# Side-chain substitutions in a nanobody against a DUF433 domain-containing protein

The nanobody covered a largely helical surface of the DUF433 domain-containing protein from Alkalilimnicola ehrlichii. On this face, leucine, isoleucine and alanine side chains lay beside a short arginine-bearing loop and several charged residues. No experimental measurements were used, and all structures and binding effects are computational predictions.

Target sequence: MPVIDRITSDPHILDGQPHIRGTQLTVRSIIDALIKYRNCERLLAEHPELDPEDVRAAAEFAANHADSRLAC

Starting nanobody sequence: EVQLVESGGGLVQPGGSLRLSCTASGMISSLDFMGWYRQAPGNQRELAATIGFGGLATYADSVKGRFTISRDKNTVYLQMNSLKPEDTAVYYCHLERIMLRGPNLDYWGQGTQVTVSS

A model of the two together, with the target as the first chain:
Amino acid sequence: MPVIDRITSDPHILDGQPHIRGTQLTVRSIIDALIKYRNCERLLAEHPELDPEDVRAAAEFAANHADSRLAC
Amino acid sequence: EVQLVESGGGLVQPGGSLRLSCTASGMISSLDFMGWYRQAPGNQRELAATIGFGGLATYADSVKGRFTISRDKNTVYLQMNSLKPEDTAVYYCHLERIMLRGPNLDYWGQGTQVTVSS
Repeated sequence: MPVIDRITSDPHILDGQPHIRGTQLTVRSIIDALIKYRNCERLLAEHPELDPEDVRAAAEFAANHADSRLAC
Repeated sequence: EVQLVESGGGLVQPGGSLRLSCTASGMISSLDFMGWYRQAPGNQRELAATIGFGGLATYADSVKGRFTISRDKNTVYLQMNSLKPEDTAVYYCHLERIMLRGPNLDYWGQGTQVTVSS
């Protein structure tokens, strides 16, 4: 599933921050968790609303926006 | 398979600067973290700095404020300023690939010597 289908933003949700569709988990929070855990299975255990492809989509989104408009 | 090619080590006086670089050849993943570990004689290998995509860096306390890591796609740079004799070590480029399932993969460079001596 393409990144655009999993990542969404809405100015009325989380101040327009990109997040996983159907959740309150921002791309930034997933990247912070990857830095903290360095382990995808641990991250998924802490966030049962995500699937592994959501984690890959967040990482790809962050890579394509490397100048980090993911603050907050 | 990923291969890491390092450069930039050498001998420098206390207070001096060096810049290390490391280029990864092969496939790069958005789940790759790159960085530098160092090992002085008689010590365990320790993290110096690491950076992921998105530009977020982590530093060991002993180098914070003196070392700066940066990344341009598959190449990482370590700018080392205000070098001290205790920074003398072999510096290893490292790539950690986070796997969606199972253990992470780790790739290491051959190491480059940094010597800080008067």

Residues are numbered sequentially along each chain, not by an antibody scheme, and the nanobody's three binding loops are called CDR1, CDR2 and CDR3. Each trial was made on, and compared with, the best design so far, termed the reference. Substitutions always refer to the nanobody.

## Trial 1. Asn104Asp

Asn104, in CDR3, formed a hydrogen bond to the backbone of target Arg38 and was changed to aspartate. The result was a large predicted loss, and the starting design remained the reference. The variant could not be placed reliably on the target, so its contacts were unknown. Asparagine can donate a hydrogen bond to a backbone carbonyl, whereas the similarly shaped aspartate normally cannot, which may explain the loss.

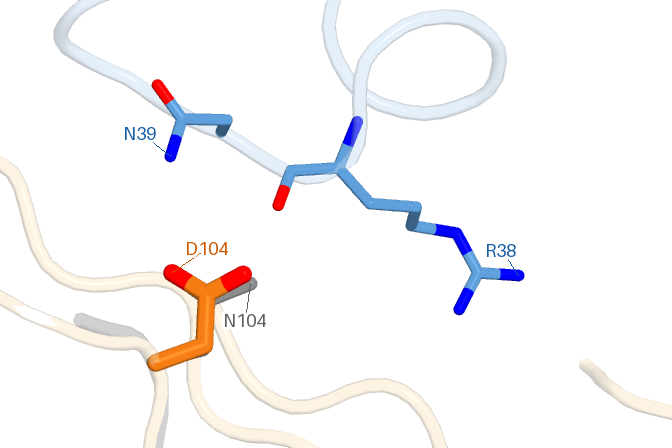
Asn104Asp is laid onto the earlier design's pose near target Arg38 and Asn39, with the old side chain in gray, the new one in orange and target residues in blue. Throughout, dashed lines are the polar contacts of just the one model drawn; the text counts only contacts that most of the models share.

## Trial 2. Leu56Asp, Ile98Trp and Gly102Asn

Three substitutions were combined. Leu56 in CDR2 rested on target Ile35, while in CDR3 Ile98 lay against target Leu34, Arg38, Asn39 and Cys40, and the Gly102 backbone hydrogen-bonded to target Glu41.

The modelled interaction became much weaker, and the set was discarded. No dependable pose emerged. A charge beside an isoleucine, a bulky ring in an enclosed site and reduced backbone freedom were all plausible causes, but their effects could not be separated.

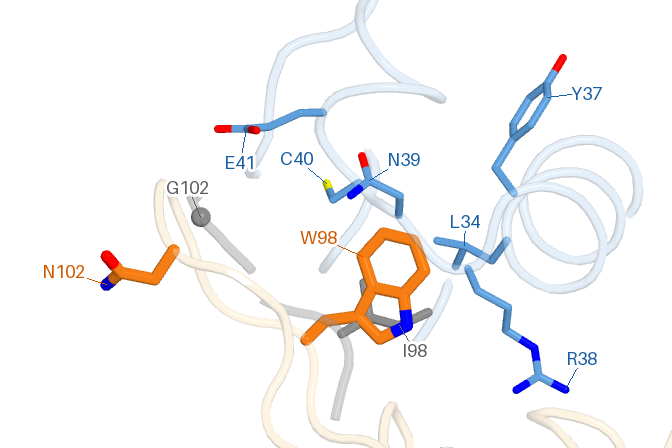
Ile98Trp and Gly102Asn are laid onto the earlier design's pose near target Leu34 and Tyr37 through Glu41.

## Trial 3. Phe53Trp

Phe53 in CDR2, which contacted target Ala63, was enlarged to tryptophan. A large predicted loss followed, leaving the reference unchanged. The binding geometry became uncertain. Alanine lets a ring lie close to a helix backbone, and such a close fit may have left no room for the wider indole.

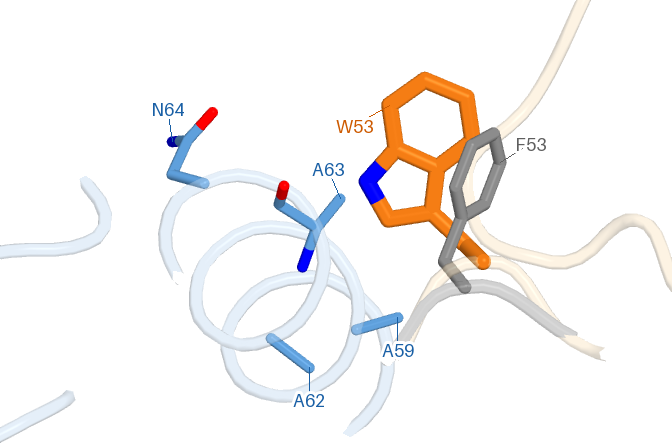
Phe53Trp is laid onto the earlier design's pose beside target Ala59, Ala62, Ala63 and Asn64.

## Trial 4. Leu100Ala

Leu100 in CDR3 sat against target Pro52 and Arg56 and was shortened to alanine. This made the modelled interaction far weaker, so leucine stayed. The variant had no well-defined position on the target. A methyl group probably could not reach the proline ring and the aliphatic stem of the arginine, leaving this end of the interface unsupported.

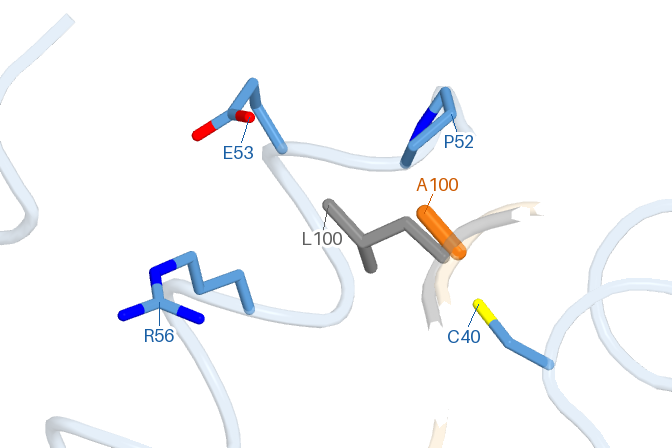
Leu100Ala is shown with target Cys40, Pro52, Glu53 and Arg56.

## Trial 5. Leu56Trp

Tryptophan was introduced at CDR2 position 56, where leucine contacted target Ile35. Predicted binding was essentially unchanged, and the reference was retained. Trp56 kept the contact with target Ile35 and also reached Arg28 and Ile31. The site evidently had room for a larger hydrophobic group, but the wider coverage brought no clear benefit.

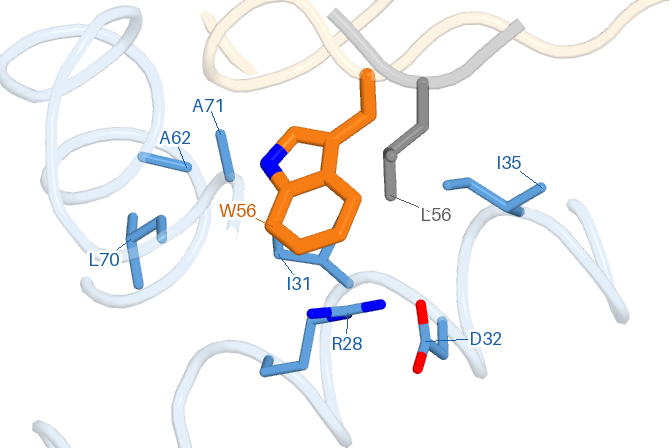
Leu56Trp is shown with nearby target residues, including Arg28, Ile31, Asp32 and Ile35.

## Trial 6. Phe33Trp

Phe33 in CDR1 lay against target Leu34, Ile35 and Arg38 and was replaced with tryptophan. The substitution gave a predicted loss and was not kept. No pose could be assigned with confidence. With three target side chains already around the phenyl ring, a larger ring may have been hard to accommodate.

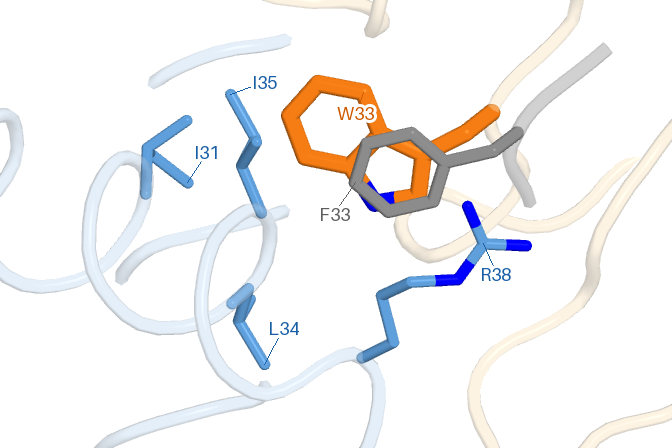
Phe33Trp is shown with target Ile31, Leu34, Ile35 and Arg38.

## Trial 7. Gly55Tyr, Thr58Gln and Met99Arg

This trial altered three residues that had little contact with the target. In CDR2, Gly55 had no consistent partner and Thr58 only grazed target Ile35, while Met99 in CDR3 brushed target Cys40.

The modelled interaction grew stronger, and the triple variant became the reference. Tyr55 now rested on target Ala66, and Gln58 lay against target Ile35 and hydrogen-bonded to Arg38. Arg99, like the methionine, scarcely reached target Cys40. The longer CDR2 side chains may have helped by extending the interface, although no single substitution could be credited.

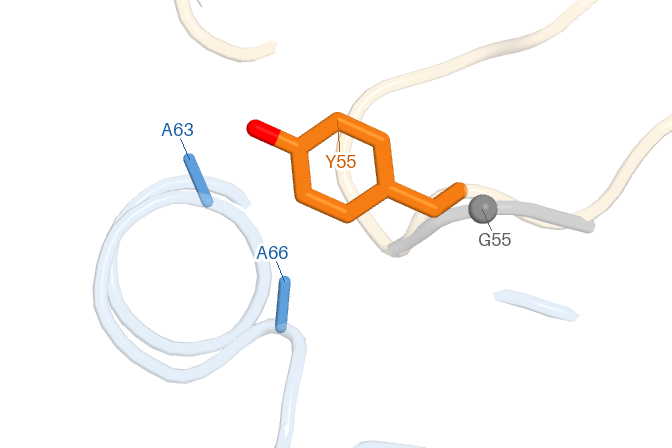
Gly55Tyr is shown with target Ala63 and Ala66.

## Trial 8. Ile98Leu

Ile98 in CDR3, then in contact with target Leu34, Arg38 and Cys40, was exchanged for its isomer leucine. This produced a predicted gain and was carried forward. Leu98 touched the same three target residues, and nanobody Leu31 acquired a contact with target Cys40. Moving the branch point one carbon away from the backbone may have let the neighbouring hydrophobic groups settle together more closely.

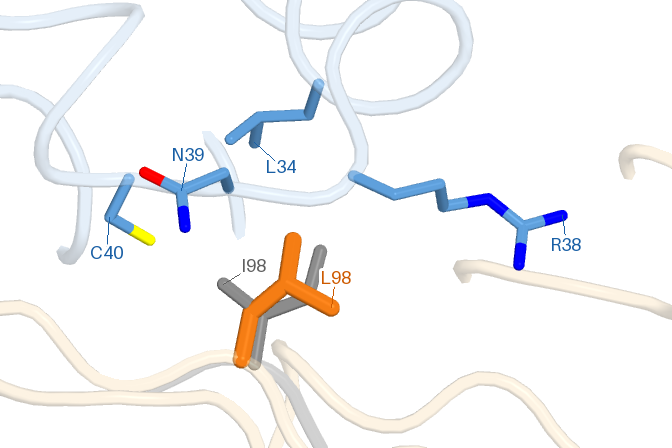
Ile98Leu is shown with target Leu34, Arg38, Asn39 and Cys40.

## Trial 9. Ser30Glu

Ser30 in CDR1, which lay against target Ala59 and Glu60, was changed to glutamate. The modelled interaction weakened, and serine was retained. Glu30 kept both contacts but brought its carboxylate close to that of target Glu60. Repulsion between the two negative charges was the likely cause.

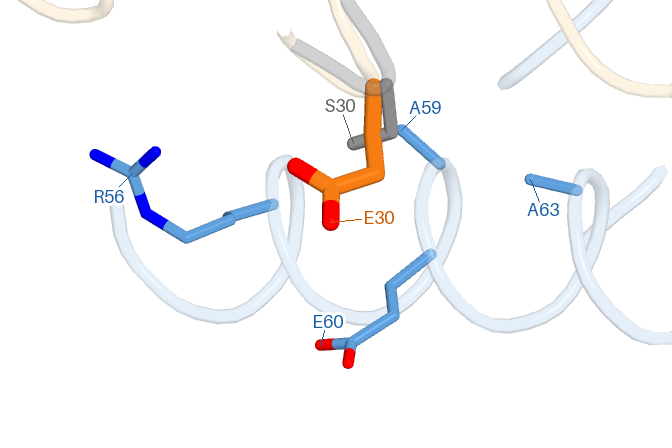
Ser30Glu is shown with target Arg56, Ala59, Glu60 and Ala63.

## Trial 10. Gly52Leu

Leucine replaced Gly52, a CDR2 residue with no persistent target contact. A predicted gain made this variant the new reference. Leu52 itself only skimmed target Ile31 and Ile35, but nanobody Tyr55 gained a hydrogen bond to the backbone of target Ala62. The benefit may therefore have been partly indirect, with leucine steadying CDR2 in a shape that positioned the tyrosine.

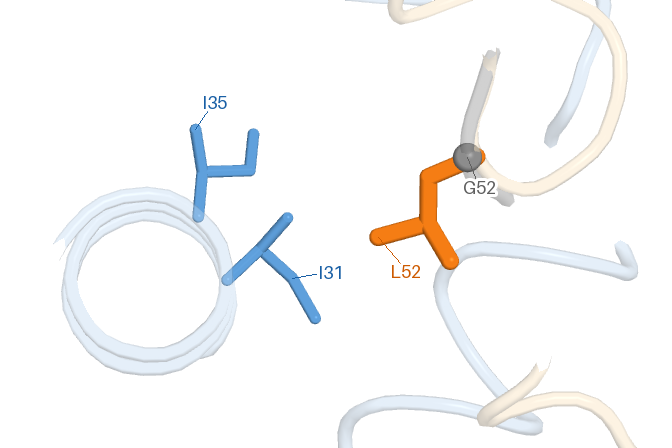
Gly52Leu is shown with target Ile31 and Ile35.

## Trial 11. Leu98Arg

In the current reference, Leu98 of CDR3 contacted target Arg38, Asn39 and Cys40, and it was changed to arginine. The predicted loss was large, and leucine stayed. Arg98 lay against target Leu34 and Arg38 and hydrogen-bonded to the backbone of both, but no longer rested on Asn39 or Cys40. The new bonds probably could not repay the cost of putting a positive charge beside target Arg38, in a site that had suited both isoleucine and leucine.

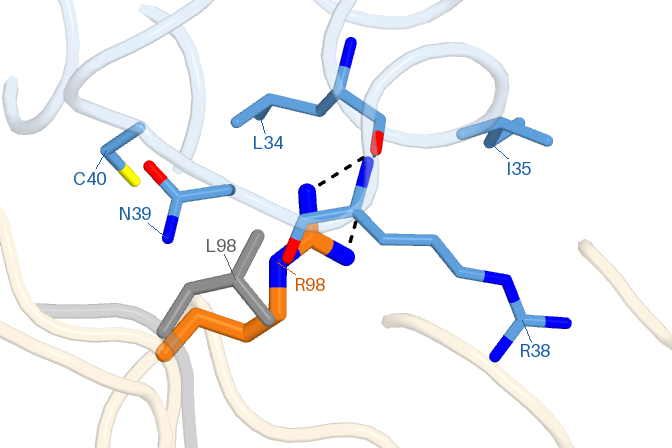
Leu98Arg is shown with target Leu34, Ile35, Arg38, Asn39 and Cys40.

## Trial 12. Leu31Trp

Leu31 in CDR1 bridged target Leu34 and Ala59 and was enlarged to tryptophan. The variant showed a weaker modelled interaction and was set aside. Trp31 contacted target Cys40, Val55, Arg56 and Ala59, but left Leu34. Nanobody Ser30 lost its contacts with target Ala59 and Glu60, and nanobody Leu98 lost target Asn39, although nanobody Gln58 regained target Ile35. The indole appeared to make room for itself at its neighbours' expense.

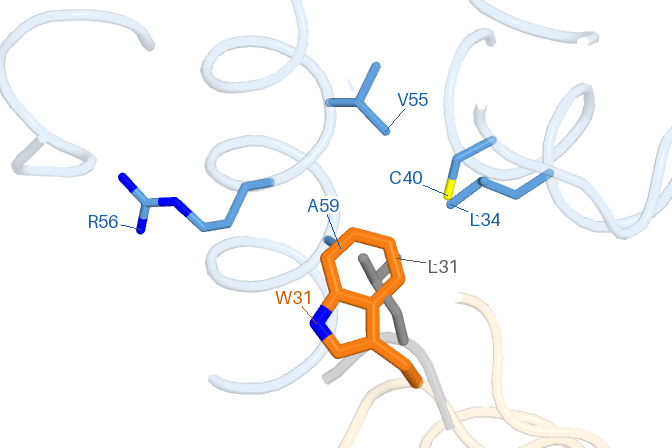
Leu31Trp is shown with target Leu34, Cys40, Val55, Arg56 and Ala59.

## Trial 13. Met34Leu, Glu96Gln and Gly102Ala

One CDR1 substitution was combined with two in CDR3. Met34 had no stable target contact, Glu96 formed a salt bridge with target Arg38, and the Gly102 backbone hydrogen-bonded to target Glu41.

Together they brought no appreciable predicted change, and the reference stood. Nanobody Leu34 and Ala102 made no lasting target contacts, and Gln96 only brushed target Arg38. Elsewhere, nanobody Arg101 gained a contact with target Pro52 and a salt bridge with Glu53, while nanobody Gln58 met target Ile35. These additions may have offset the lost bonds.

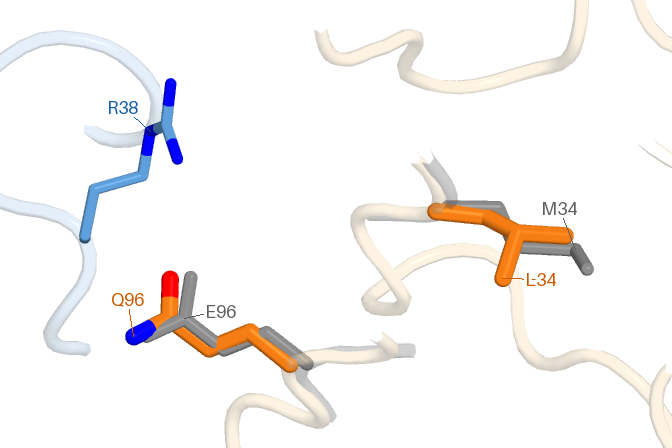
Glu96Gln and Met34Leu are shown with target Arg38.

## Trial 14. Glu96Gln

Glu96Gln was next tested alone, neutralizing the CDR3 residue that formed the salt bridge with target Arg38. The modelled interaction stayed about as strong, and glutamate was kept. Gln96 hydrogen-bonded to the same arginine, and nanobody Gln58 again contacted target Ile35. A neutral hydrogen-bond acceptor thus seemed sufficient here, perhaps because its lower desolvation cost balanced the loss of charge attraction.

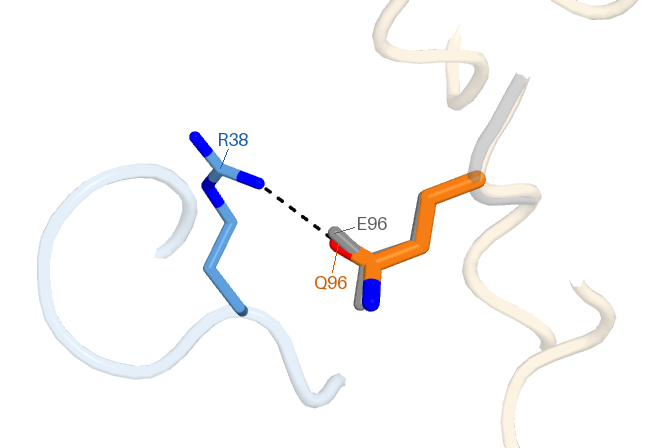
Glu96Gln is shown with target Arg38.

## Trial 15. Pro103Gly

Pro103 in CDR3, which had no regular target partner, was replaced with glycine. Neither a clear predicted gain nor a loss resulted, so the reference was unchanged. Gly103 made slight contact with target Glu41, and nanobody Leu98 lost its contact with target Asn39. The loop apparently did not depend on the rigidity of proline at this position.

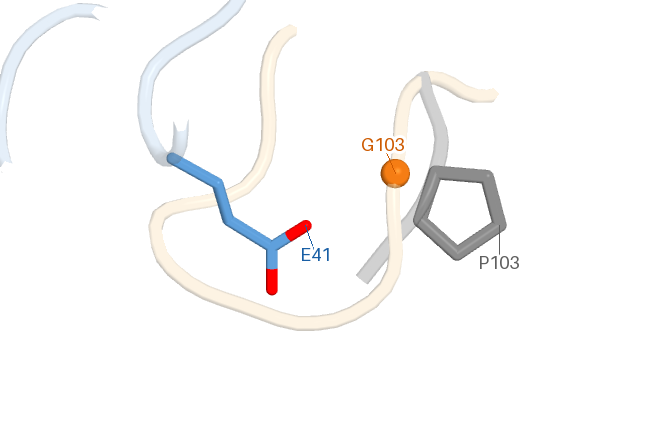
Pro103Gly is shown with target Glu41.

## Trial 16. Phe33Gln

Glutamine was placed at CDR1 position 33, where phenylalanine now contacted target Ile35 and Arg38. The modelled interaction became much weaker, and phenylalanine was retained. Gln33 still touched target Arg38 but not Ile35, and nanobody Leu31 lost its contact with target Leu34. Taken with the tryptophan result, this suggested a site needing a hydrophobic group of about phenylalanine's size.

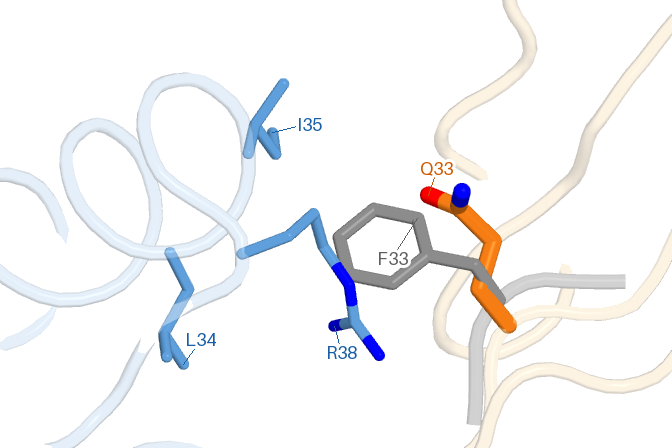
Phe33Gln is shown with target Leu34, Ile35 and Arg38.

## Resulting design

The best design overall was the reference established in trial 10, carrying Gly52Leu, Gly55Tyr, Thr58Gln, Ile98Leu and Met99Arg. It showed a large predicted gain over the starting nanobody, and its interface was modelled with confidence.

Final nanobody sequence: EVQLVESGGGLVQPGGSLRLSCTASGMISSLDFMGWYRQAPGNQRELAATILFGYLAQYADSVKGRFTISRDKNTVYLQMNSLKPEDTAVYYCHLERLRLRGPNLDYWGQGTQVTVSS

In this model, nanobody Phe53 lay against target Ile31, Ala59, Ala62 and Ala63. Beside it, Tyr55 contacted target Ala66 and Arg69 and kept its hydrogen bond to the Ala62 backbone. Nanobody Leu100 covered target Cys40, Pro52, Val55 and Arg56. The Gln58 contacts, which had varied between models, were not among the persistent ones.

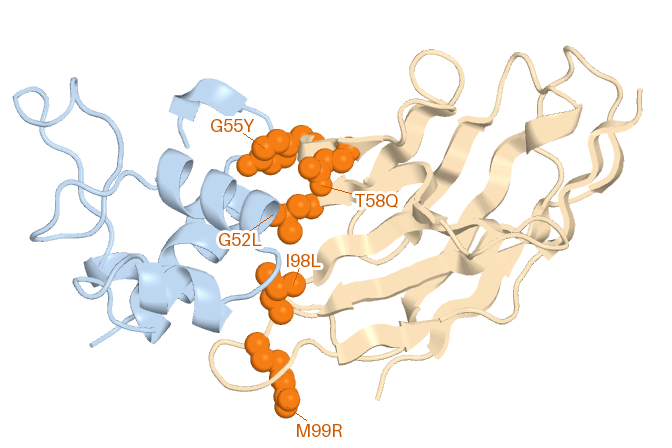
The whole final complex is shown with the target in pale blue, the nanobody in pale orange and the side chains that differ from the start as orange spheres.

## What the predictions favored on this target

The predictions favored closely fitted hydrophobic side chains across the target's helices. These were nanobody Leu31 between target Leu34 and Ala59, Phe33 on target Ile35 and Arg38, Phe53 on the alanine-rich helix, Leu98 beside target Arg38 to Cys40, and Leu100 reaching target Pro52 and Arg56. In CDR2 they also favored leucine at 52 and, as part of a combined change, tyrosine at 55.

Around target Arg38, the preferred partners were a hydrogen-bond donor for its backbone, supplied by nanobody Asn104, and an acceptor for its side chain, either glutamate or glutamine at 96. Tryptophan at nanobody position 56 and glycine at 103 were tolerated without predicted benefit.

The predictions disfavored tryptophan at nanobody positions 31, 33 and 53, alanine at 100, glutamine at 33 and aspartate at 104. They also argued against placing like charges together, as with glutamate at 30 near target Glu60 or arginine at 98 near target Arg38. Extra contacts alone did not ensure a stronger modelled interaction, and the accepted substitutions were those that refined or extended the existing hydrophobic fit.